The target was a DUF1667 domain-containing protein from an Oscillospiraceae bacterium, possibly just one domain of it. Its site consisted mostly of loops, with a helical patch alongside, and mixed nonpolar and charged side chains.

Target sequence: MNRELTCIICPKGCLLRVEGNESDLIATGNACPRGAQYAKQECTNPVRTLTTVLRVSNRCDTMVAVKTLRPIPKAAIPAAMAQLRNITVTAPVSIGDTVLDDLFGSPVVVTKGAE

The binder was an antibody Fv, numbered sequentially along each chain. All structures and binding outcomes here were computed, and none was measured experimentally.

Starting design: VH: QVQLQQSDAELVKPGASVKISCKASGYTNTNKIMHWVKQKPEQGLEWIGYIQIEFGMIKYNEKFKGKATLTADKSSSTAYMQLNSLTSEDSAVYFCKMGAFKYWGQGTTLTVSS VL: DIVMTQSQKFMSTSLGNRVSVTCKASQNILKLLAWFQQKPGQSPKTLIYSAKKRFSGVPDRFTGSGSGTDFTLTINNVQSEDLAEYFCQQGYSDPLTFGGGTKLEIK

Structure prediction before any mutation:
Amino acid sequence: MNRELTCIICPKGCLLRVEGNESDLIATGNACPRGAQYAKQECTNPVRTLTTVLRVSNRCDTMVAVKTLRPIPKAAIPAAMAQLRNITVTAPVSIGDTVLDDLFGSPVVVTKGAE
Amino acid sequence: QVQLQQSDAELVKPGASVKISCKASGYTNTNKIMHWVKQKPEQGLEWIGYIQIEFGMIKYNEKFKGKATLTADKSSSTAYMQLNSLTSEDSAVYFCKMGAFKYWGQGTTLTVSS
Amino acid sequence: DIVMTQSQKFMSTSLGNRVSVTCKASQNILKLLAWFQQKPGQSPKTLIYSAKKRFSGVPDRFTGSGSGTDFTLTINNVQSEDLAEYFCQQGYSDPLTFGGGTKLEIK
Repeated sequence: MNRELTCIICPKGCLLRVEGNESDLIATGNACPRGAQYAKQECTNPVRTLTTVLRVSNRCDTMVAVKTLRPIPKAAIPAAMAQLRNITVTAPVSIGDTVLDDLFGSPVVVTKGAE
Repeated sequence: QVQLQQSDAELVKPGASVKISCKASGYTNTNKIMHWVKQKPEQGLEWIGYIQIEFGMIKYNEKFKGKATLTADKSSSTAYMQLNSLTSEDSAVYFCKMGAFKYWGQGTTLTVSS
Repeated sequence: DIVMTQSQKFMSTSLGNRVSVTCKASQNILKLLAWFQQKPGQSPKTLIYSAKKRFSGVPDRFTGSGSGTDFTLTINNVQSEDLAEYFCQQGYSDPLTFGGGTKLEIK
């Protein structure tokens, strides 16, 4: 592996370089240890926080905002969205309510509710 | 009617390795997360880590990195936990758990004795 | 790490009474808390998840309450089969941590 990427951990935006095989990766160009960890994670097992909206079944034209509490596998996002498209919530819904206990390694929680 | 079936109890010598299995049945979607939990006699429960069976994402409790190795076979919906360099401190009942908070396996007793 | 504290390690009660098992988180965990029952020699069984949601097949005499840092499992009309240890677990942050447990004895 020989890959370049931009660090997104802080505003510095370090240009990172990852070299080696997956069992022995070396990351350079980072200003802090978190940049090296980010570079290795992104090149082997990328993760993302998923955010979306869900329809409220007992309200007209009302949506709630939700997110995964923790990052989930990037490769799982299409399957995660397919599962979420089939979910509606019933008002009232409060910030912090759990919509799903486990979506590919994370709960899904409400970030904007509906009365 | 999700069922989690774990492999049988193990009696092993210090320094050996063991591989405990957990097969899930009755769970039909791709969102299969298998957690592993350690329980020592008269002590609490410790979370070891999880593996996402379909996509292979793994997360370890830092305390168990190097001790435990999690793997899975997605075609059989089976998760595995290998424990290395066994000592008496590894003697415990080990549980698999699926659905974050919902389904528990029956437990696998590991006894490490010389 | 989030510390989950069950301040009472042992509780004793009589049949038909109401008991409350408490669990305190060292930080806000929203509603991401589960309660488990473990009878002697058995694996844990899930009672409550998401702080208040009863798992399938769990009698309605088991109820969960709380959010944030303070959580309670309430057992109404205690039955002889409720002789068990009760654990909480947070699902908010890795590592996922458990309370130390509360053993319920029935006199």

## Round 1: heavy 50, light 32 and 91

Heavy p.Tyr50Leu was combined with light p.Leu32Ser and p.Gly91Ile. On the target, Tyr50 had grazed Gly105, Leu32 had rested against Thr98 and Pro107, and the Gly91 backbone had hydrogen-bonded to Arg70. Following these swaps, the complex showed impaired predicted binding. Ile91 kept the backbone bond, but Leu50 had no stable partner and Ser32 only brushed target Leu69. Lost packing was a plausible cause, though no single swap could be blamed.

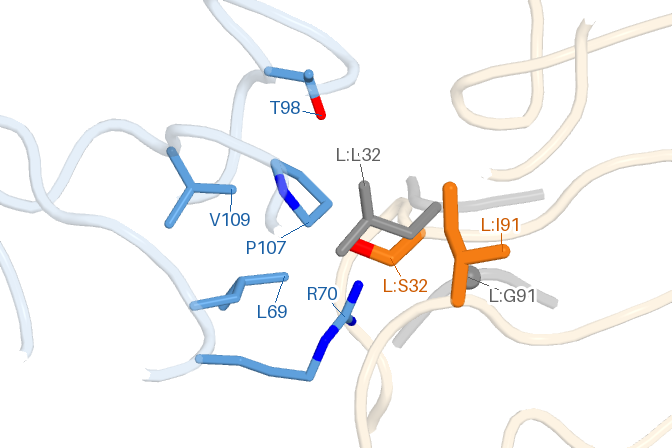
Light p.Leu32Ser and p.Gly91Ile with target Arg70, Thr98 and Pro107, showing old side chains in gray, new ones in orange and target residues in blue. The close-ups each come from a single predicted structure, whose polar contacts are dashed; only those that persist from model to model count as bonds in the text.

## Round 2: heavy 31, 50 and 58

The heavy chain received p.Asn31Ile, p.Tyr50Leu and p.Ile58Tyr. Asn31, in CDR-H1, had hydrogen-bonded to the backbone of target Asp102 and Phe104 and leaned on Leu103 and Phe104. Tyr50 and Ile58 had only skimmed target Gly105 and Asn45, respectively. According to the prediction, the swaps made the binder worse at holding the target. The complex could not be placed reliably, so contacts offered no explanation.

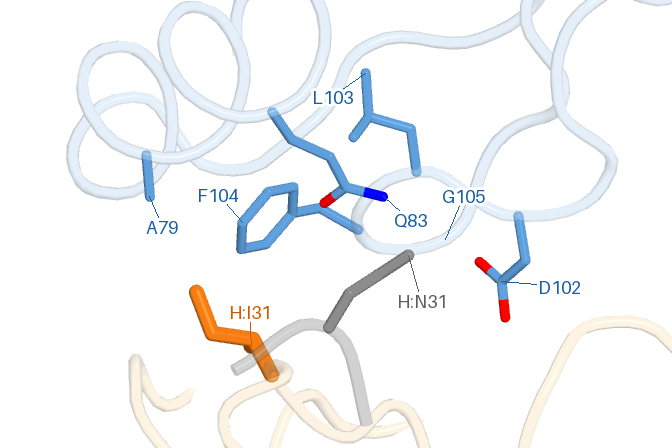
Heavy p.Asn31Ile with target Asp102, Leu103 and Phe104.

## Round 3: heavy 33

Heavy p.Ile33Val shortened a CDR-H1 side chain that lay against target Phe104 and Gly105. The variant gave a predicted affinity gain and became the working design. Val33 kept both contacts and added target Asp102. Being one carbon smaller, it probably let this loop sit more snugly.

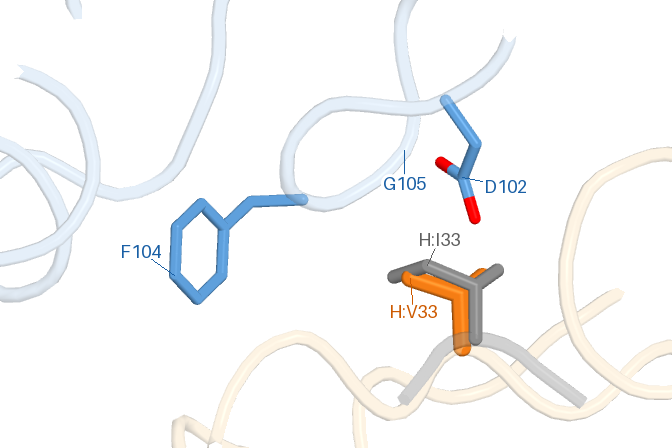
Heavy p.Ile33Val with target Asp102, Phe104 and Gly105.

## Round 4: heavy 57

Heavy p.Met57Gln put an amide in CDR-H2, where methionine had touched target Ile72 and Pro73. The variant was predicted to associate about as readily as the working design and was not kept. Gln57 retained only Pro73, and heavy Lys59 came close to the like-charged target Arg70. Apparently this position tolerated a polar side chain of similar length.

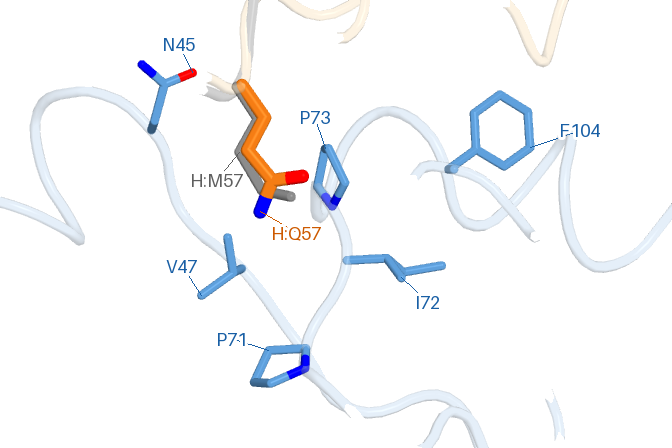
Heavy p.Met57Gln with target Ile72 and Pro73.

## Round 5: light 94

Light p.Asp94Tyr replaced a CDR-L3 aspartate that hardly reached target Arg70. Compared with the working design, this binder showed essentially no change in predicted affinity, so Asp94 stayed. Tyr94 lay against Arg70 and hydrogen-bonded to it and to the target Gly105 backbone. Losing the negative charge may have offset these additions.

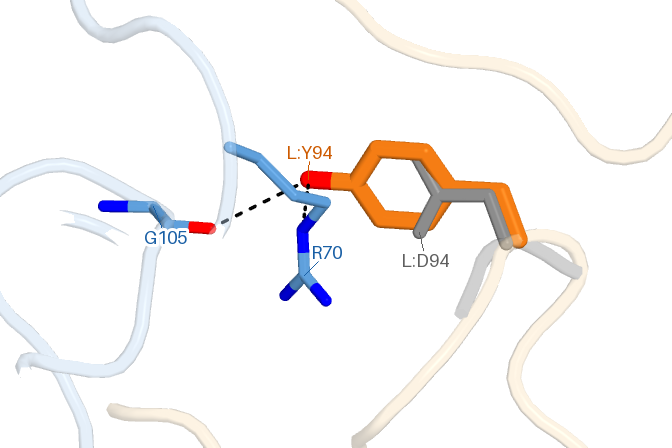
Light p.Asp94Tyr with target Arg70 and Gly105.

## Round 6: light 94

Light p.Asp94Glu lengthened the same aspartate, at the fringe of target Arg70, by one carbon. Following the swap, the complex showed improved predicted binding, and Glu94 was carried forward. It lay along Arg70 and formed a salt bridge with it. Glutamate seemed to combine the reach that aspartate lacked with the charge that tyrosine lacked.

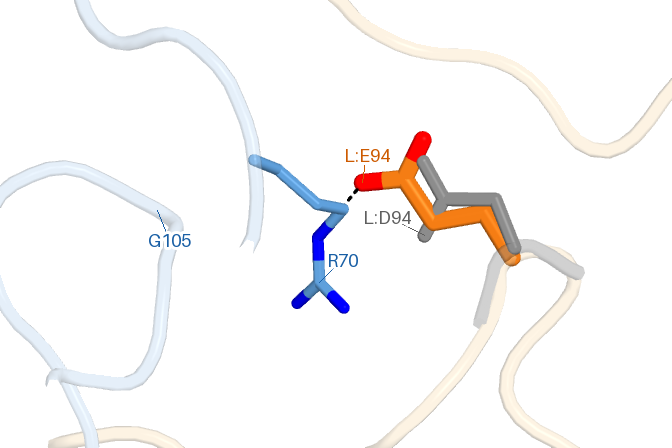
Light p.Asp94Glu with target Arg70 and Gly105.

## Round 7: heavy 55 and 56, light 30

Heavy p.Phe55Val and p.Gly56Asn came with light p.Leu30Ile. Phe55, in CDR-H2, had covered target Pro73, Ala75, Ala76 and Phe104. Gly56 had grazed target Asn45, and Leu30 had rested on target Gly96. The prediction had this binder far worse at holding the target. Val55 reached only Pro73, Asn56 made no lasting contact, and Ile30 merely brushed Gly96 and Val109. Uncovering the nonpolar patch was a likely cost, although the swaps were not separated.

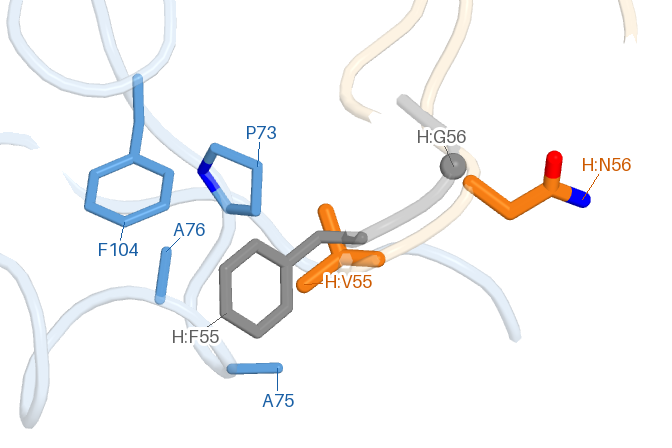
Heavy p.Phe55Val and p.Gly56Asn with target Pro73, Ala75, Ala76 and Phe104.

## Round 8: heavy 29

Heavy p.Asn29Ser changed a CDR-H1 residue with no regular target partner. Predicted affinity came out near parity, and the swap was not kept. Ser29 just skimmed target Gln83, suggesting a peripheral position.

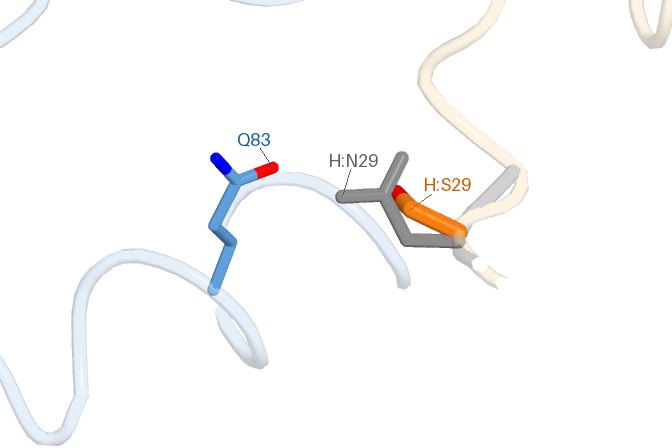
Heavy p.Asn29Ser with target Gln83.

## Round 9: heavy 31

Heavy p.Asn31Ile, now alone, removed the amide that bonded to the backbone of target Asp102 and Phe104. The variant was predicted to associate less readily than the working design. Ile31 found no stable contact. Heavy Ala100 gained a backbone bond to target Asp102, but heavy Val33 lost target Gly105, and both Ala100 and light Tyr49 lost target Asp101. Isoleucine's side chain cannot hydrogen-bond, which probably left the loop poorly anchored.

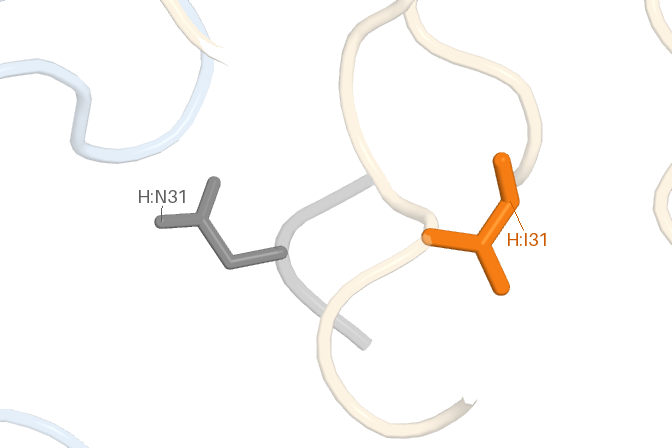
Heavy p.Asn31Ile, with the old binder laid onto the new pose and no target residue close enough to draw.

## Round 10: heavy 29 and 30, light 52

Heavy p.Asn29Ser and p.Thr30Pro were joined by light p.Lys52Ser. Of the old residues, only Thr30 had reached the target, grazing Ala79 and Phe104. Compared with the working design, the binder showed a gain in predicted affinity, and all three swaps were adopted.

Pro30 settled against target Phe104, while neither serine made lasting contact. Heavy Ala100 traded packing on target Asp101 for a backbone bond to Asp102, and light Leu32 and Ser50 picked up target Asp101 and Thr98, respectively. Proline may have stiffened CDR-H1 while adding nonpolar contact, but it was never tested alone.

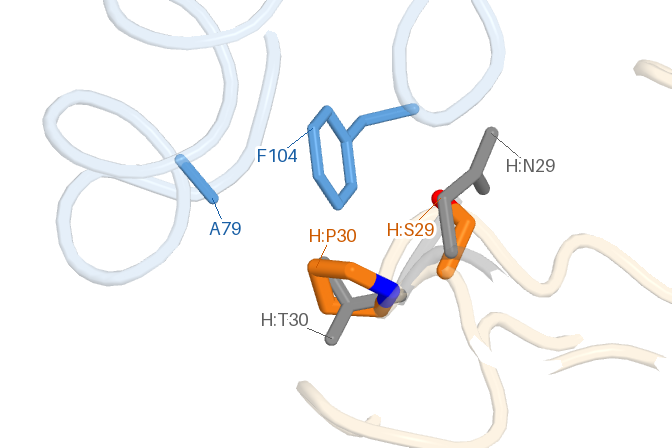
Heavy p.Thr30Pro and p.Asn29Ser with target Ala79 and Phe104.

## Round 11: heavy 31

Heavy p.Asn31Tyr put an aromatic ring in place of the amide bonded to the target backbone at Asp102 and Phe104. Following the swap, modelled binding was impaired. Tyr31 lay against target Ala79 and Phe104 without those bonds, and heavy Pro30 lost Phe104. As with isoleucine, a more hydrophobic side chain seemed a poor substitute for the hydrogen bonds.

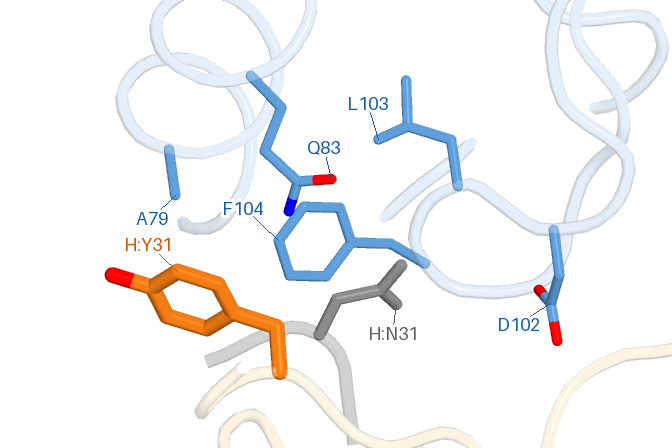
Heavy p.Asn31Tyr with target Ala79, Asp102 and Phe104.

## Round 12: heavy 33

Heavy p.Val33Leu enlarged the residue resting on target Phe104 and Gly105. According to the prediction, this made the binder worse at holding the target. Leu33 kept only Gly105. Heavy Tyr50 and Gln52 lost their packing on the same loop, and light Lys31 lost its salt bridge to target Asp97. Leucine branches farther from the backbone than valine or isoleucine and probably fitted the space less well.

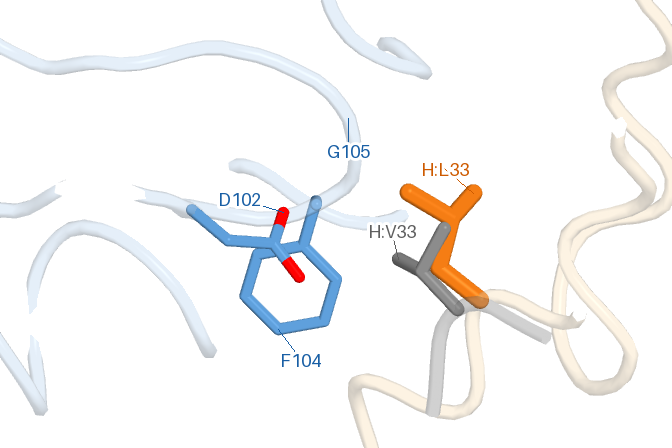
Heavy p.Val33Leu with target Phe104 and Gly105.

## Round 13: heavy 31 and 56, light 91

Heavy p.Asn31Asp and p.Gly56Tyr accompanied light p.Gly91Asn. Asn31 had bonded to the backbone of target Asp102 and Phe104, Gly56 had skimmed target Asn45, and the Gly91 backbone had bonded to target Arg70. The variant gave a predicted affinity loss.

Asp31 kept the Phe104 bond but not the Asp102 one, and Tyr56 still only skimmed Asn45. Asn91 added bonds to Arg70 and the target Asp101 backbone. However, heavy Lys102 and light Lys31 lost their salt bridges to target Asp101 and Asp97, respectively. An extra negative charge near an acidic loop may have contributed, though the cause was not isolated.

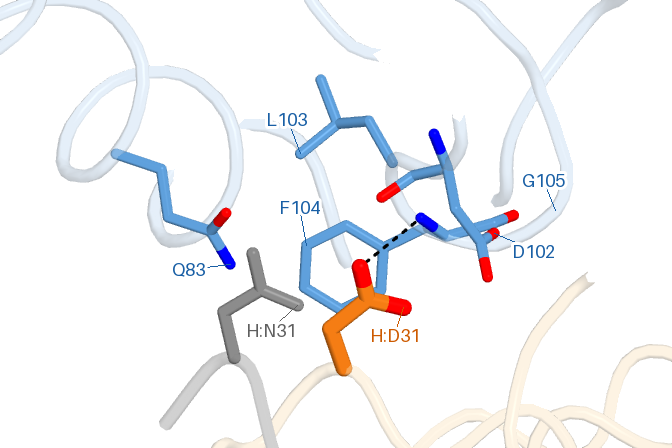
Heavy p.Asn31Asp with target Asp102, Leu103 and Phe104.

## Round 14: heavy 33

Heavy p.Val33Ala trimmed the side chain on target Phe104 and Gly105 to a methyl group. The variant was predicted to associate far less readily than the working design. Ala33 made no stable contact, and light Ser50 lost target Thr98. Alanine probably left a gap, making valine the best fit of the four residues tried here.

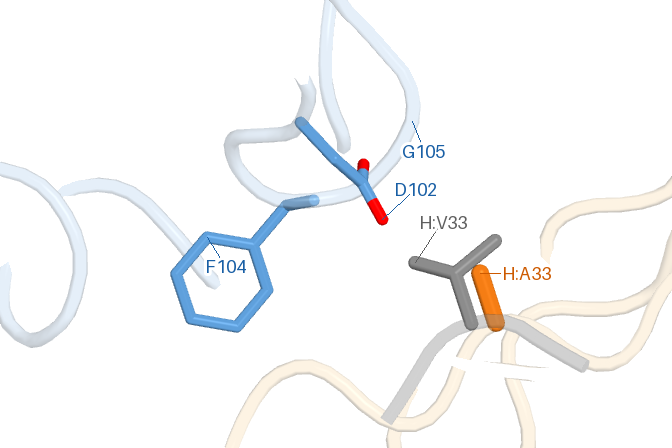
Heavy p.Val33Ala with target Phe104 and Gly105.

## Round 15: light 32

Light p.Leu32Lys introduced a charge in CDR-L1, where leucine lay against target Thr98, Asp101 and Pro107. Compared with the working design, the binder showed a large loss of predicted affinity. Lys32 still touched Thr98 and Pro107 and hydrogen-bonded to Thr98 and the target Gly96 backbone, but formed no salt bridge. Light Leu30 lost Gly96, and heavy Pro30 lost target Phe104. The new bonds probably could not repay the cost of partly burying a charge.

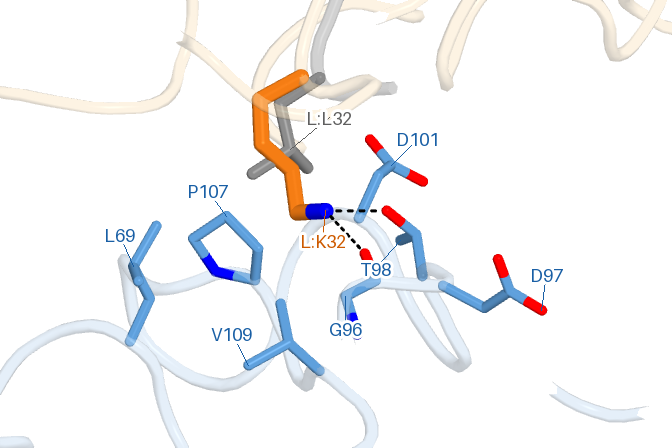
Light p.Leu32Lys with target Gly96, Thr98, Asp101 and Pro107.

## Round 16: light 53

Light p.Lys53Ser shortened a CDR-L2 residue that only brushed target Thr98 and Val99. Following the swap, predicted binding was essentially unchanged, and Lys53 stayed. Ser53 had no regular partner, suggesting that the lysine's contacts had mattered little.

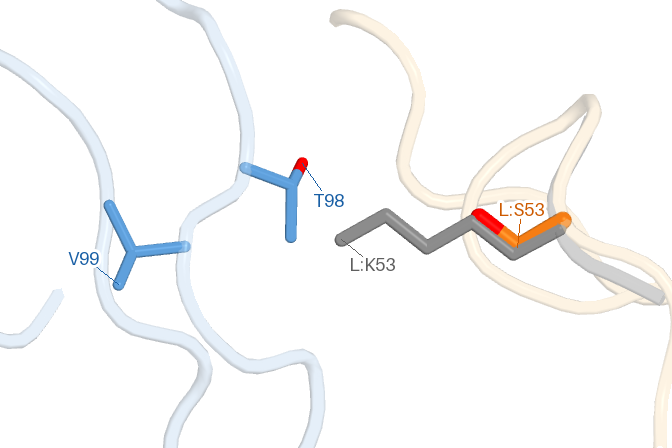
Light p.Lys53Ser with target Thr98 and Val99.

## The final design

The best design came from round 10 and carried heavy p.Asn29Ser, p.Thr30Pro and p.Ile33Val with light p.Lys52Ser and p.Asp94Glu. It was predicted to bind far better than the start, with a confidently modelled interface.

Final design: VH: QVQLQQSDAELVKPGASVKISCKASGYTSPNKVMHWVKQKPEQGLEWIGYIQIEFGMIKYNEKFKGKATLTADKSSSTAYMQLNSLTSEDSAVYFCKMGAFKYWGQGTTLTVSS VL: DIVMTQSQKFMSTSLGNRVSVTCKASQNILKLLAWFQQKPGQSPKTLIYSASKRFSGVPDRFTGSGSGTDFTLTINNVQSEDLAEYFCQQGYSEPLTFGGGTKLEIK

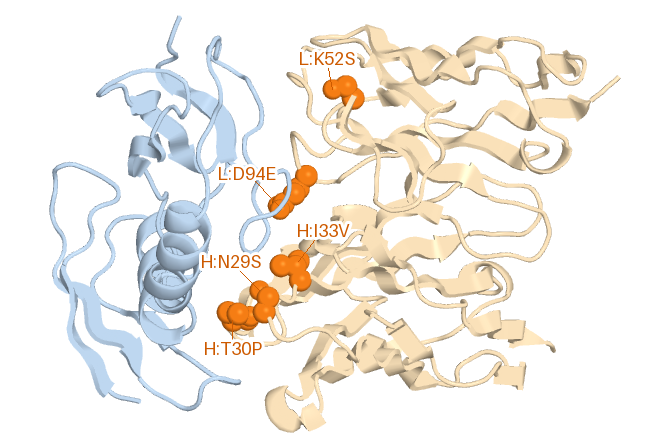
The final complex, with the target in pale blue, the binder in pale orange and side chains that differ from the start as orange spheres.

## What the target wanted

The predictions favored a close fit around target Asp102 to Gly105, with asparagine at heavy 31 bonding to the backbone and a compact, branched valine at heavy 33. Heavy Pro30 and Phe55 also met Phe104, and Phe55 extended over target Pro73, Ala75 and Ala76, although neither position was tested alone.

On the light chain, they favored nonpolar leucine at 32, against target Thr98 and Pro107, and glutamate at 94, long enough to pair with target Arg70. Light Gly91 and Tyr92 also bonded to Arg70 through their backbones, while light Lys31 and heavy Lys102 paired with target Asp97 and Asp101.

Heavy 29 and 57 and light 53 tolerated the swaps tried. The predictions disfavored isoleucine or tyrosine at heavy 31, leucine or especially alanine at heavy 33, and lysine at light 32, even though that lysine added hydrogen bonds.